Student: The target is a DinB-like domain-containing protein from Paenibacillus: MNYSHFAKQLDITRGNLYKVLESVSETSADKQPVGFSNTIRWNVGHILTVAEMFIFNNLQTSGLPKEYTSLFAPGTKPSDWTGELIPLSTLLAQLQDQVVRIKQHVEIYSDETLPEPLKLGPVLQLNSMGEVCNLALYHEAMHTGFIHALKRIV

The starting antibody Fv, with heavy (HC) and light (LC) chains each numbered sequentially, is: VH: QVQLVQSGAEVKKPGSSVKVSCKASGGDIKRYLDSWVRQAPGQGLEYLGWIIIHSGRTKYNEKFKGRVTITADKSTSTAYMELSSLRSEDTAVYYCARAKRTFLDNDGLKYWGQGTMVTVSS VL: DVVMTQSPLSLPVTLGQPASISCRSSQSVVNFLGTTYLYWFQQRPGQSPRRLIYKVSNRDSGVPDRFSGSGSGTDFTLKISRVEAEDVGVYYCMQNYGFPTTFGQGTKLEIK

Structure prediction before any mutation:
């Protein structure tokens, strides 16, 4: 894969996320409109957590608190949260640090093929590091678009 | 093959610090994660933390945070573990151990140094 | 932290007989792709730990085929089909999915 191209696309995608969040308050981040199953705060944490899961693949080298999986991974929802919420400012700082960590990691492995294909359900199969990175970018952009929609109605 | 050679045994007084070295030969420093593990006499294994020599990134077991510092010298492929404010309970054999990294995986501690006995006595 | 619990902690065995060591993790050590980060180590008296088994059931190079690993979920087993004199030592399970890496308490294998 082309590392410099990926790094530029990651910066664009994260930049768009930061821009969408500029006017989001801690209060509005927790509003859940009728017909929606989650919130802005959940989507921000979900972007962060799923990117970590795709790129770093286990918690040993993860730069995120281990609790984030129970809060933000696929299948979680904000209605199950207990205790104090993670501030948006904390999540934003973690997103910025994560970009640095992803770039360093991907640069090292940019020319590697996967030893075995990654299977995501019965149909989707990823055969290269580039395909994993593209899926991570796709996933983040999709949830950024979802945050933008939520922002308009909270 | 990857080989890990550690510095020699040390005798230290309580309150002092110790710095143990681990020189790695073989393998690409970008593709390994180097860990420190200790074993008190007659006891089990206790994990201290890791370093990626290439980037200098570290992660520390919270039990030792504030007392343990792991560093590296890329030019010599050498990792260092420094433990400060030593107590008698820190008497142990200290091991470095190395795991291969790939894009999707961090393997278990395959390669081990010979161990460094650190004795903390008054 | 993930707590790794071994049983038994002491295992006297007659030469030539089988041995079995169990290890239980307090929580999942499986990533979202189904990879299980469970390892077995042997530490002979006076030596550094030696990895025997990686990712549940894979023997490292040079490990005799009388050693086998199995298990799923949170329950794992190391088996020795016929114990030999050189197998004396302490055996540890380890998880390397969650940080910090954690080990079982150890199982001391002795010849009766």
């Amino acid at each position: 894969m082309n590392y410099s191209h990926f790094a530029k696309q990651l910066d664009i995608t994260r930049g768009n996320l930061y821009k969408v969040l500029e006017s989001v308050s801690e209060t509005s981040a927790d509003k859940q409109p009728v017909g929606f199953s989650n919130t802005i705060r959940w989507n921000v944490g979900h972007i962060l957590t799923v990117a970590e899961m795709f790129i770093f693949n286990n918690l040993q080298t993860s730069g995120l608190p281990k609790e984030y999986t129970s809060l933000f991974a696929p299948g979680t929802k904000p209605s199950d949260w207990t205790g104090e919420l993670i501030p948006l400012s904390t999540l934003l700082a973690q997103l910025q640090d994560q970009v640095v960590r992803i770039k360093q990691h991907v640069e090292i492995y940019s020319d590697e093929t996967l030893p075995e294909p990654l299977k995501l359900g019965p149909v989707l199969q990823l055969n290269s590091m580039g395909e994993v990175c593209n899926l991570a970018l796709y996933h983040e952009a999709m949830h950024t678009g979802f945050i933008h929609a939520l922002k308009r109605i909270v | 093959q990857v080989q890990l050679v550690q510095s020699g045994a040390e005798v230290k007084k309580p309150g002092s610090s110790v710095k143990v070295s681990c020189k790695a030969s073989g393998g690409d420093i970008k593709r390994y994660l180097d860990s420190w593990v200790r074993q008190a006499p007659g006891q089990g294994l206790e994990y201290l933390g890791w370093i990626i020599i290439h980037s200098g990134r570290t992660k520390y077991n919270e039990k030792f945070k504030g007392r343990v510092t792991i560093t590296a010298d890329k030019s010599t492929s050498t990792a260092y573990m420094e433990l400060s404010s030593l107590r008698s309970e820190d008497t142990a054999v200290y091991y470095c151990a190395r795991a291969k990294r790939t894009f999707l995986d961090n393997d278990g501690l395959k390669y081990w140094g010979q161990g460094t006995m650190v004795t903390v006595s008054s | 932290d993930v707590v790794m619990t071994q049983s038994p902690l002491s295992l006297p065995v007659t030469l030539g007989q089988p041995a079995s060591i169990s290890c239980r993790s307090s929580q999942s050590v499986v990533n979202f792709l189904g990879t299980t980060y469970l390892y077995w180590f042997q530490q002979r008296p006076g030596q550094s730990p030696r990895r025997l088994i990686y990712k549940v059931s894979n023997r490292d190079s040079g490990v005799p085929d009388r050693f086998s690993g199995s298990g799923s979920g949170t329950d794992f087993t190391l088996k020795i089909s016929r114990v030999e004199a050189e197998d004396v030592g302490v055996y540890y399970c380890m998880q390397n999915y969650g940080f910090p890496t954690t080990f079982g308490q150890g199982t001391k294998l002795e010849i009766k």

Tutor: All structures and outcomes here are predictions, untested by experiment.

Student: Does HC R31L with HC T102K make a better, worse or equivalent binder?

Tutor: A far worse one, by prediction. In CDR-H1, HC R31 lies against target Y109 and forms a salt bridge with target E112, while HC T102 in CDR-H3 only grazes the target. Losing that bridge may matter, but this design cannot be placed reliably, and the swaps' effects are inseparable.

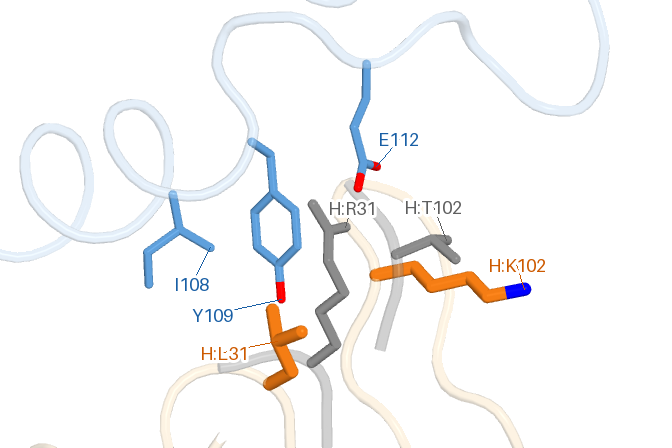
HC R31L and HC T102K near target I108, Y109 and E112, with old side chains gray, new ones orange and target residues blue. The close-ups each come from a single predicted structure, whose polar contacts are dashed; a bond that most other predictions lack is treated as absent in the text.

Student: Does binding survive HC R101I with LC P100V intact?

Tutor: No, it is predicted to weaken sharply. HC R101 hydrogen-bonds to target H105, which isoleucine's side chain cannot do. LC P100 merely brushes target Q60 but might shape CDR-L3. No dependable pose emerges to test either explanation.

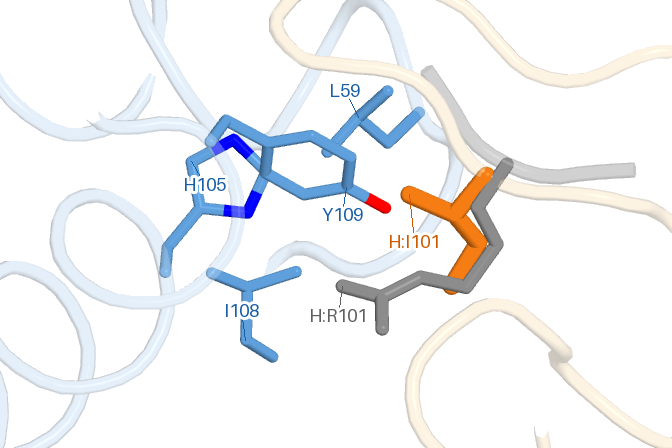
HC R101I with target L59, H105, I108 and Y109.

Student: Is HC K59Y harmful or helpful?

Tutor: Harmful, the model suggests. This CDR-H2 lysine hydrogen-bonds to the backbone of target S62. A rigid ring may not reproduce that reach, though the new arrangement is uncertain.

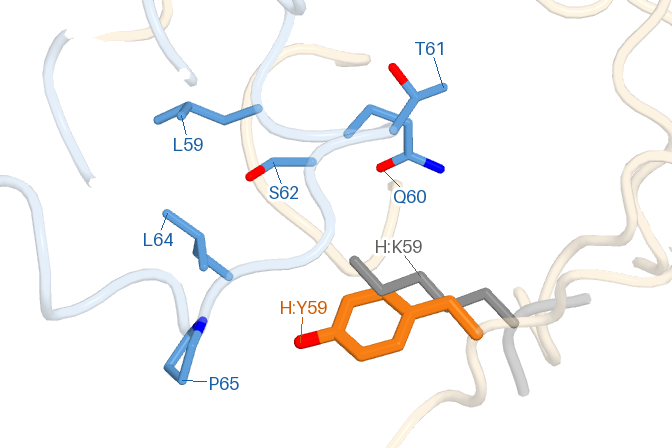
HC K59Y with target Q60, T61 and S62.

Student: Is HC R31K an improvement or a regression?

Tutor: A predicted improvement, making it the incumbent. Lysine keeps the contact with target Y109 and the bridge to target E112, and also meets target I108. Its slimmer tip probably fits better while preserving the charge.

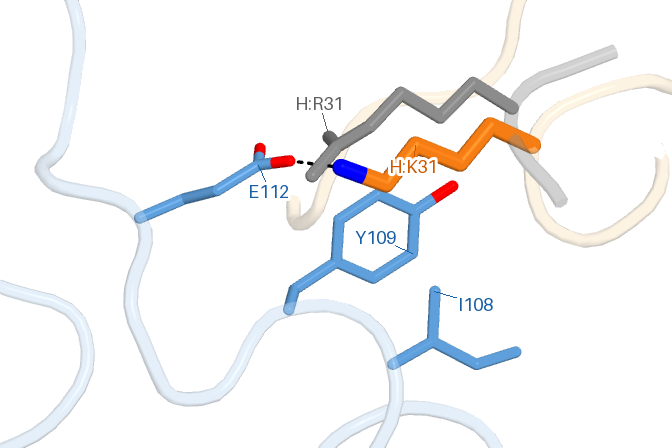
HC R31K with target I108, Y109 and E112.

Student: How does LC F99I compare: better, worse or equivalent?

Tutor: Far worse in the model. Phenylalanine rests against target Q60, and isoleucine touches target L59 as well. Although other contacts appear, HC Y47 and the LC Y97 backbone lose hydrogen bonds to target Q60, so the branched side chain may unsettle its present neighbors.

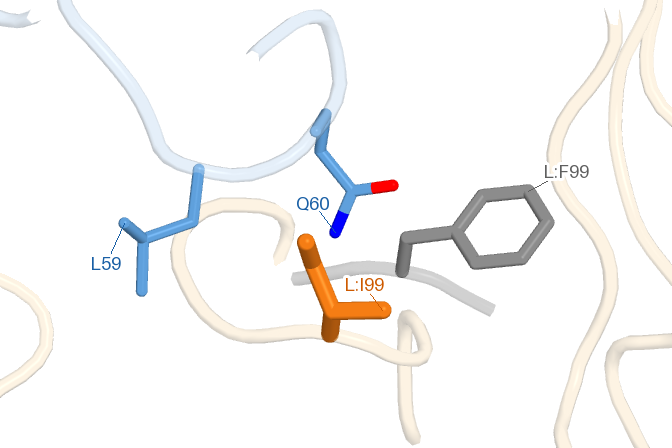
LC F99I with target L59 and Q60.

Student: Does binding hold up under HC N106D with LC Y97D?

Tutor: No, predicted binding weakens. HC N106 hydrogen-bonds to target T61, whereas aspartate finds no stable partner. LC Y97 lies against target N58 and L59 and makes backbone hydrogen bonds with target L59 and Q60. Its replacement trades these for a salt bridge to target K66, seemingly too little compensation.

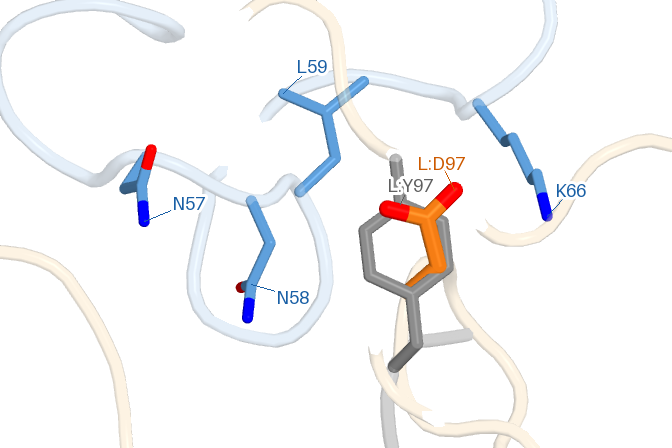
LC Y97D with target N58, L59 and K66.

Student: Does HC N106L with LC F32W hurt or help?

Tutor: It is predicted to help, and becomes the incumbent. HC L106 exchanges the bond to target T61 for packing against target N58 and Q60. In CDR-L1, tryptophan keeps phenylalanine's hydrophobic contacts with target M53, F54 and L120, and adds a hydrogen bond to the target M53 backbone. Either swap could be responsible.

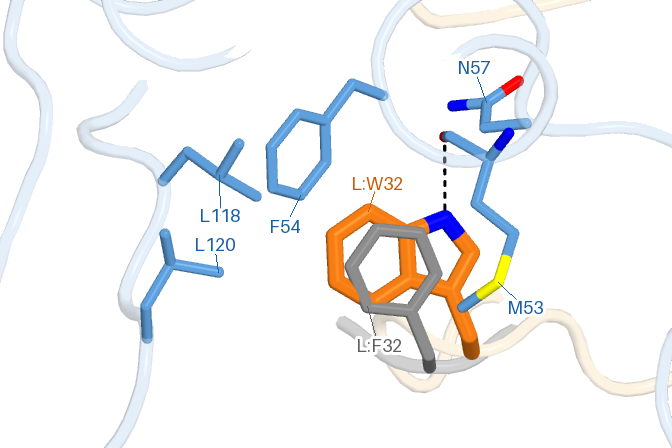
LC F32W with target M53, F54 and L120.

Student: Is HC K31H with LC Y97Q a step forward or back from that incumbent?

Tutor: A step back, as modelled. Histidine, usually uncharged, still touches target Y109 but loses target I108 and the E112 bridge. Glutamine keeps tyrosine's backbone bonds but no longer nestles against target L59. Both losses may count.

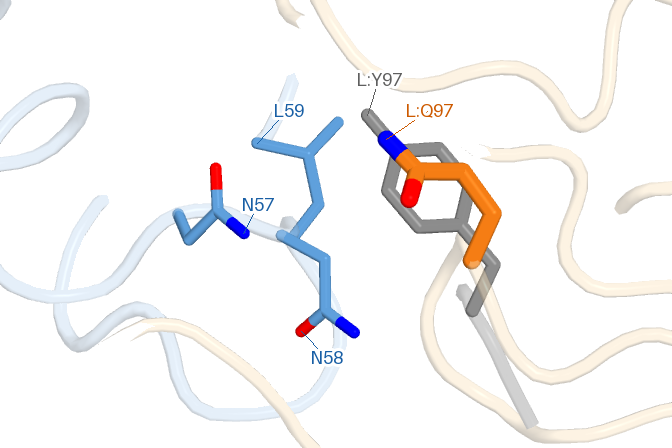
LC Y97Q with target N57, N58 and L59.

Student: Evaluate HC L104M: better, worse or equivalent?

Tutor: Equivalent in predicted binding, so the incumbent stays. Methionine loses leucine's contact with target L114 but keeps the backbone hydrogen bond to target N57, which requires no particular side-chain group.

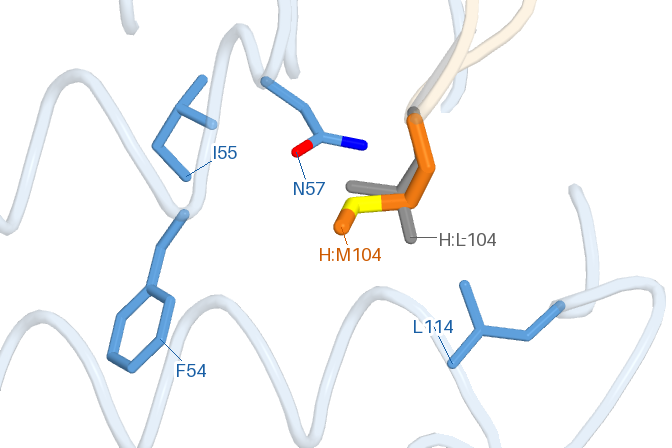
HC L104M with target N57 and L114.

Student: Does binding survive HC R57Y with HC T102G?

Tutor: Yes, intact by prediction, though neither swap is kept. In CDR-H2, HC R57 bridges to target D97 but sits beside the positive target R101. Tyrosine gives up attraction and repulsion alike, still touches target R101 and hydrogen-bonds to target Q104, perhaps an even trade. Glycine, like threonine, only skims target H105 and Y109.

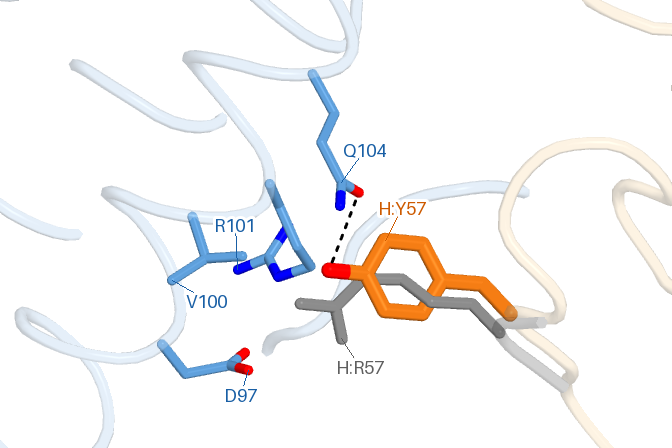
HC R57Y with target D97, R101 and Q104.

Student: Is HC R101Y harmful or helpful?

Tutor: Apparently harmful, going by the model. Tyrosine keeps the backbone bond to target Y109 and leans on target H105, but its side-chain hydrogen bond goes to target T61 instead of H105. The cost may partly lie elsewhere: HC R57 loses its bridge to target D97, and HC L106 loses target N58.

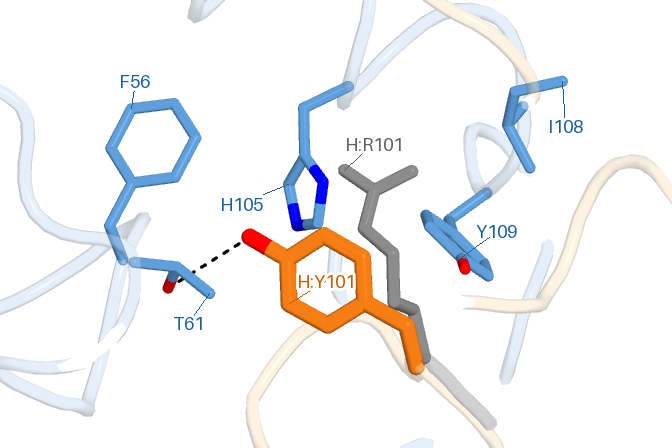
HC R101Y with target T61, H105 and Y109.

Student: Is HC T102P with LC F99I an improvement or a regression?

Tutor: A large predicted regression. Proline sits more snugly than threonine against target H105 and Y109, and isoleucine again reaches target L59, but HC K30 and HC K31 both lose target I108. LC F99I fares badly alone, so proline need not be the cause.

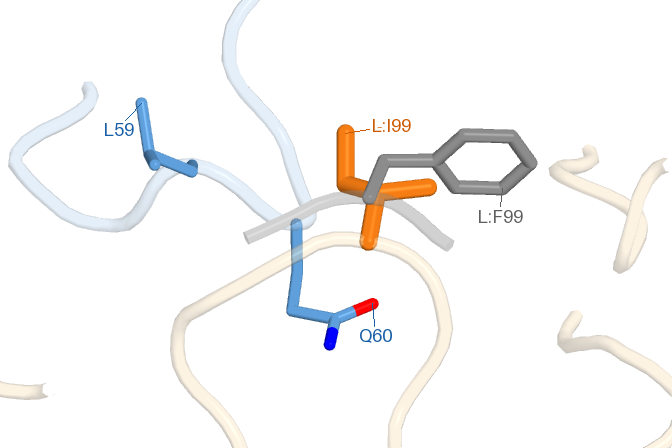
LC F99I with target L59 and Q60.

Student: Is HC T102F with HC L104I better, worse or equivalent?

Tutor: Worse, as computed. Phenylalanine engages target H105 and Y109 no more than threonine does. Isoleucine keeps the backbone bond but shifts its packing from target L114 to N57 and L118. The HC R57 bridge and the HC L106 contact with target N58 disappear, possibly reflecting a wider adjustment.

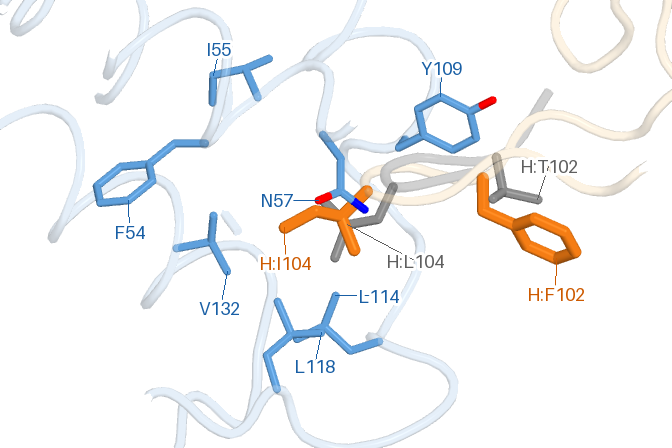
HC L104I and HC T102F with target N57, Y109, L114 and L118.

Student: Does binding withstand LC Y97H with LC F99I?

Tutor: Yes, it is predicted to stay about level, and the incumbent stands. Histidine touches target L59 but loses target N58 and tyrosine's backbone bonds, while isoleucine contacts target L59 and Q60. HC K59 gains a bond to the target Q60 backbone, but the contacts do not really explain why LC F99I is tolerated here.

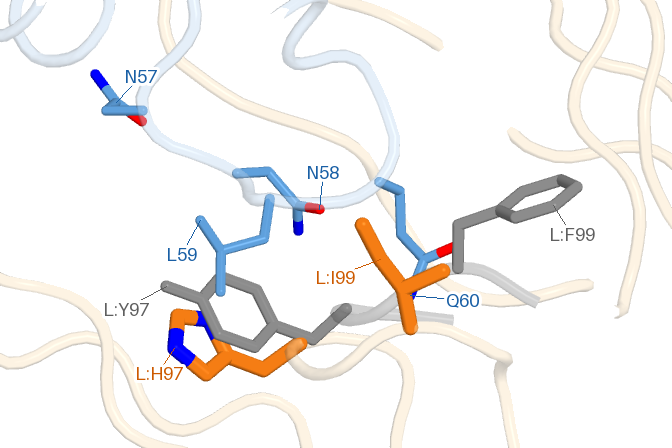
LC Y97H and LC F99I with target N58, L59 and Q60.

Student: Is HC T102Y with LC Y97F harmful or helpful?

Tutor: Helpful, the model indicates, and this design becomes the incumbent. Where threonine hardly engages, HC Y102 makes a backbone hydrogen bond to target Y109. LC F97 keeps tyrosine's contacts, suggesting the hydroxyl is dispensable. HC W50 gains a bond to target Q60 and HC L104 reaches target V132, although HC R101 loses its bond to target H105. Neither swap earns sole credit.

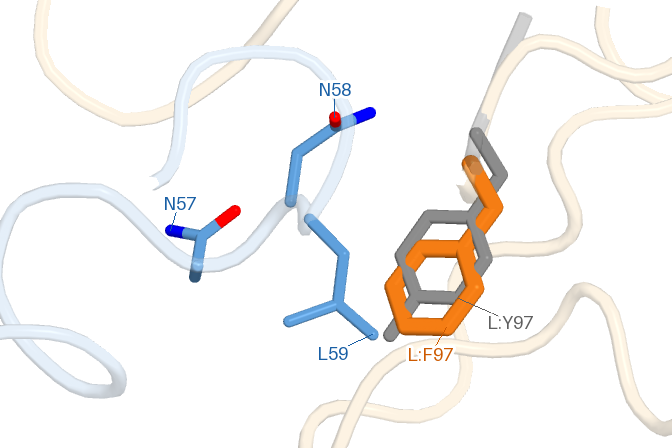
LC Y97F with target N57, N58 and L59.

Student: Which design is best overall?

Tutor: The one carrying HC R31K, HC T102Y, HC N106L, LC F32W and LC Y97F. It is predicted to bind far better than the start, with a confidently modelled interface: VH: QVQLVQSGAEVKKPGSSVKVSCKASGGDIKKYLDSWVRQAPGQGLEYLGWIIIHSGRTKYNEKFKGRVTITADKSTSTAYMELSSLRSEDTAVYYCARAKRYFLDLDGLKYWGQGTMVTVSS VL: DVVMTQSPLSLPVTLGQPASISCRSSQSVVNWLGTTYLYWFQQRPGQSPRRLIYKVSNRDSGVPDRFSGSGSGTDFTLKISRVEAEDVGVYYCMQNFGFPTTFGQGTKLEIK

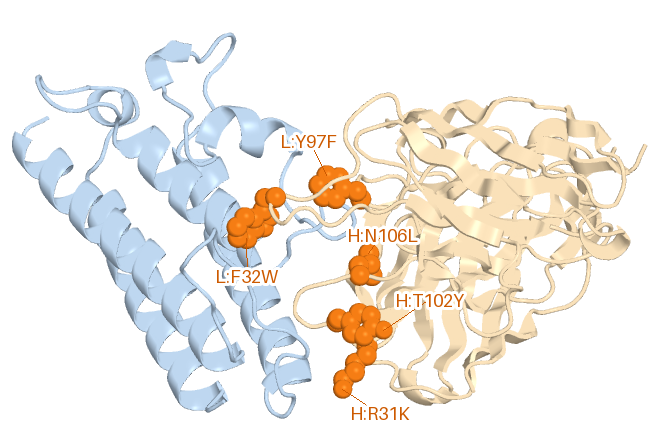
The whole final complex, target pale blue and binder pale orange, with side chains that differ from the start as orange spheres.

Student: What does this target want from a binder?

Tutor: The predictions favor a positive charge at HC 31 facing target E112, with lysine preferred. They also favor hydrogen bonds and nonpolar packing along the target's N57 to S62 loop, involving HC W50, HC K59, HC L106, LC F97 and LC F99. LC W32 covers target M53, F54 and L120, while HC F103, never varied, lies among target H105, Y109, M129 and V132. HC 104 accepts leucine or methionine. The preferences for HC Y102, HC L106, LC W32 and LC F97 rest on paired swaps.

The predictions discourage tyrosine at HC 59 or HC 101, and isoleucine at LC 99 except alongside LC H97. Designs that remove the HC 31 charge or put aspartate or glutamine at LC 97 also fall behind, though always with another swap. A new contact seems worth having mainly when the surrounding network survives it.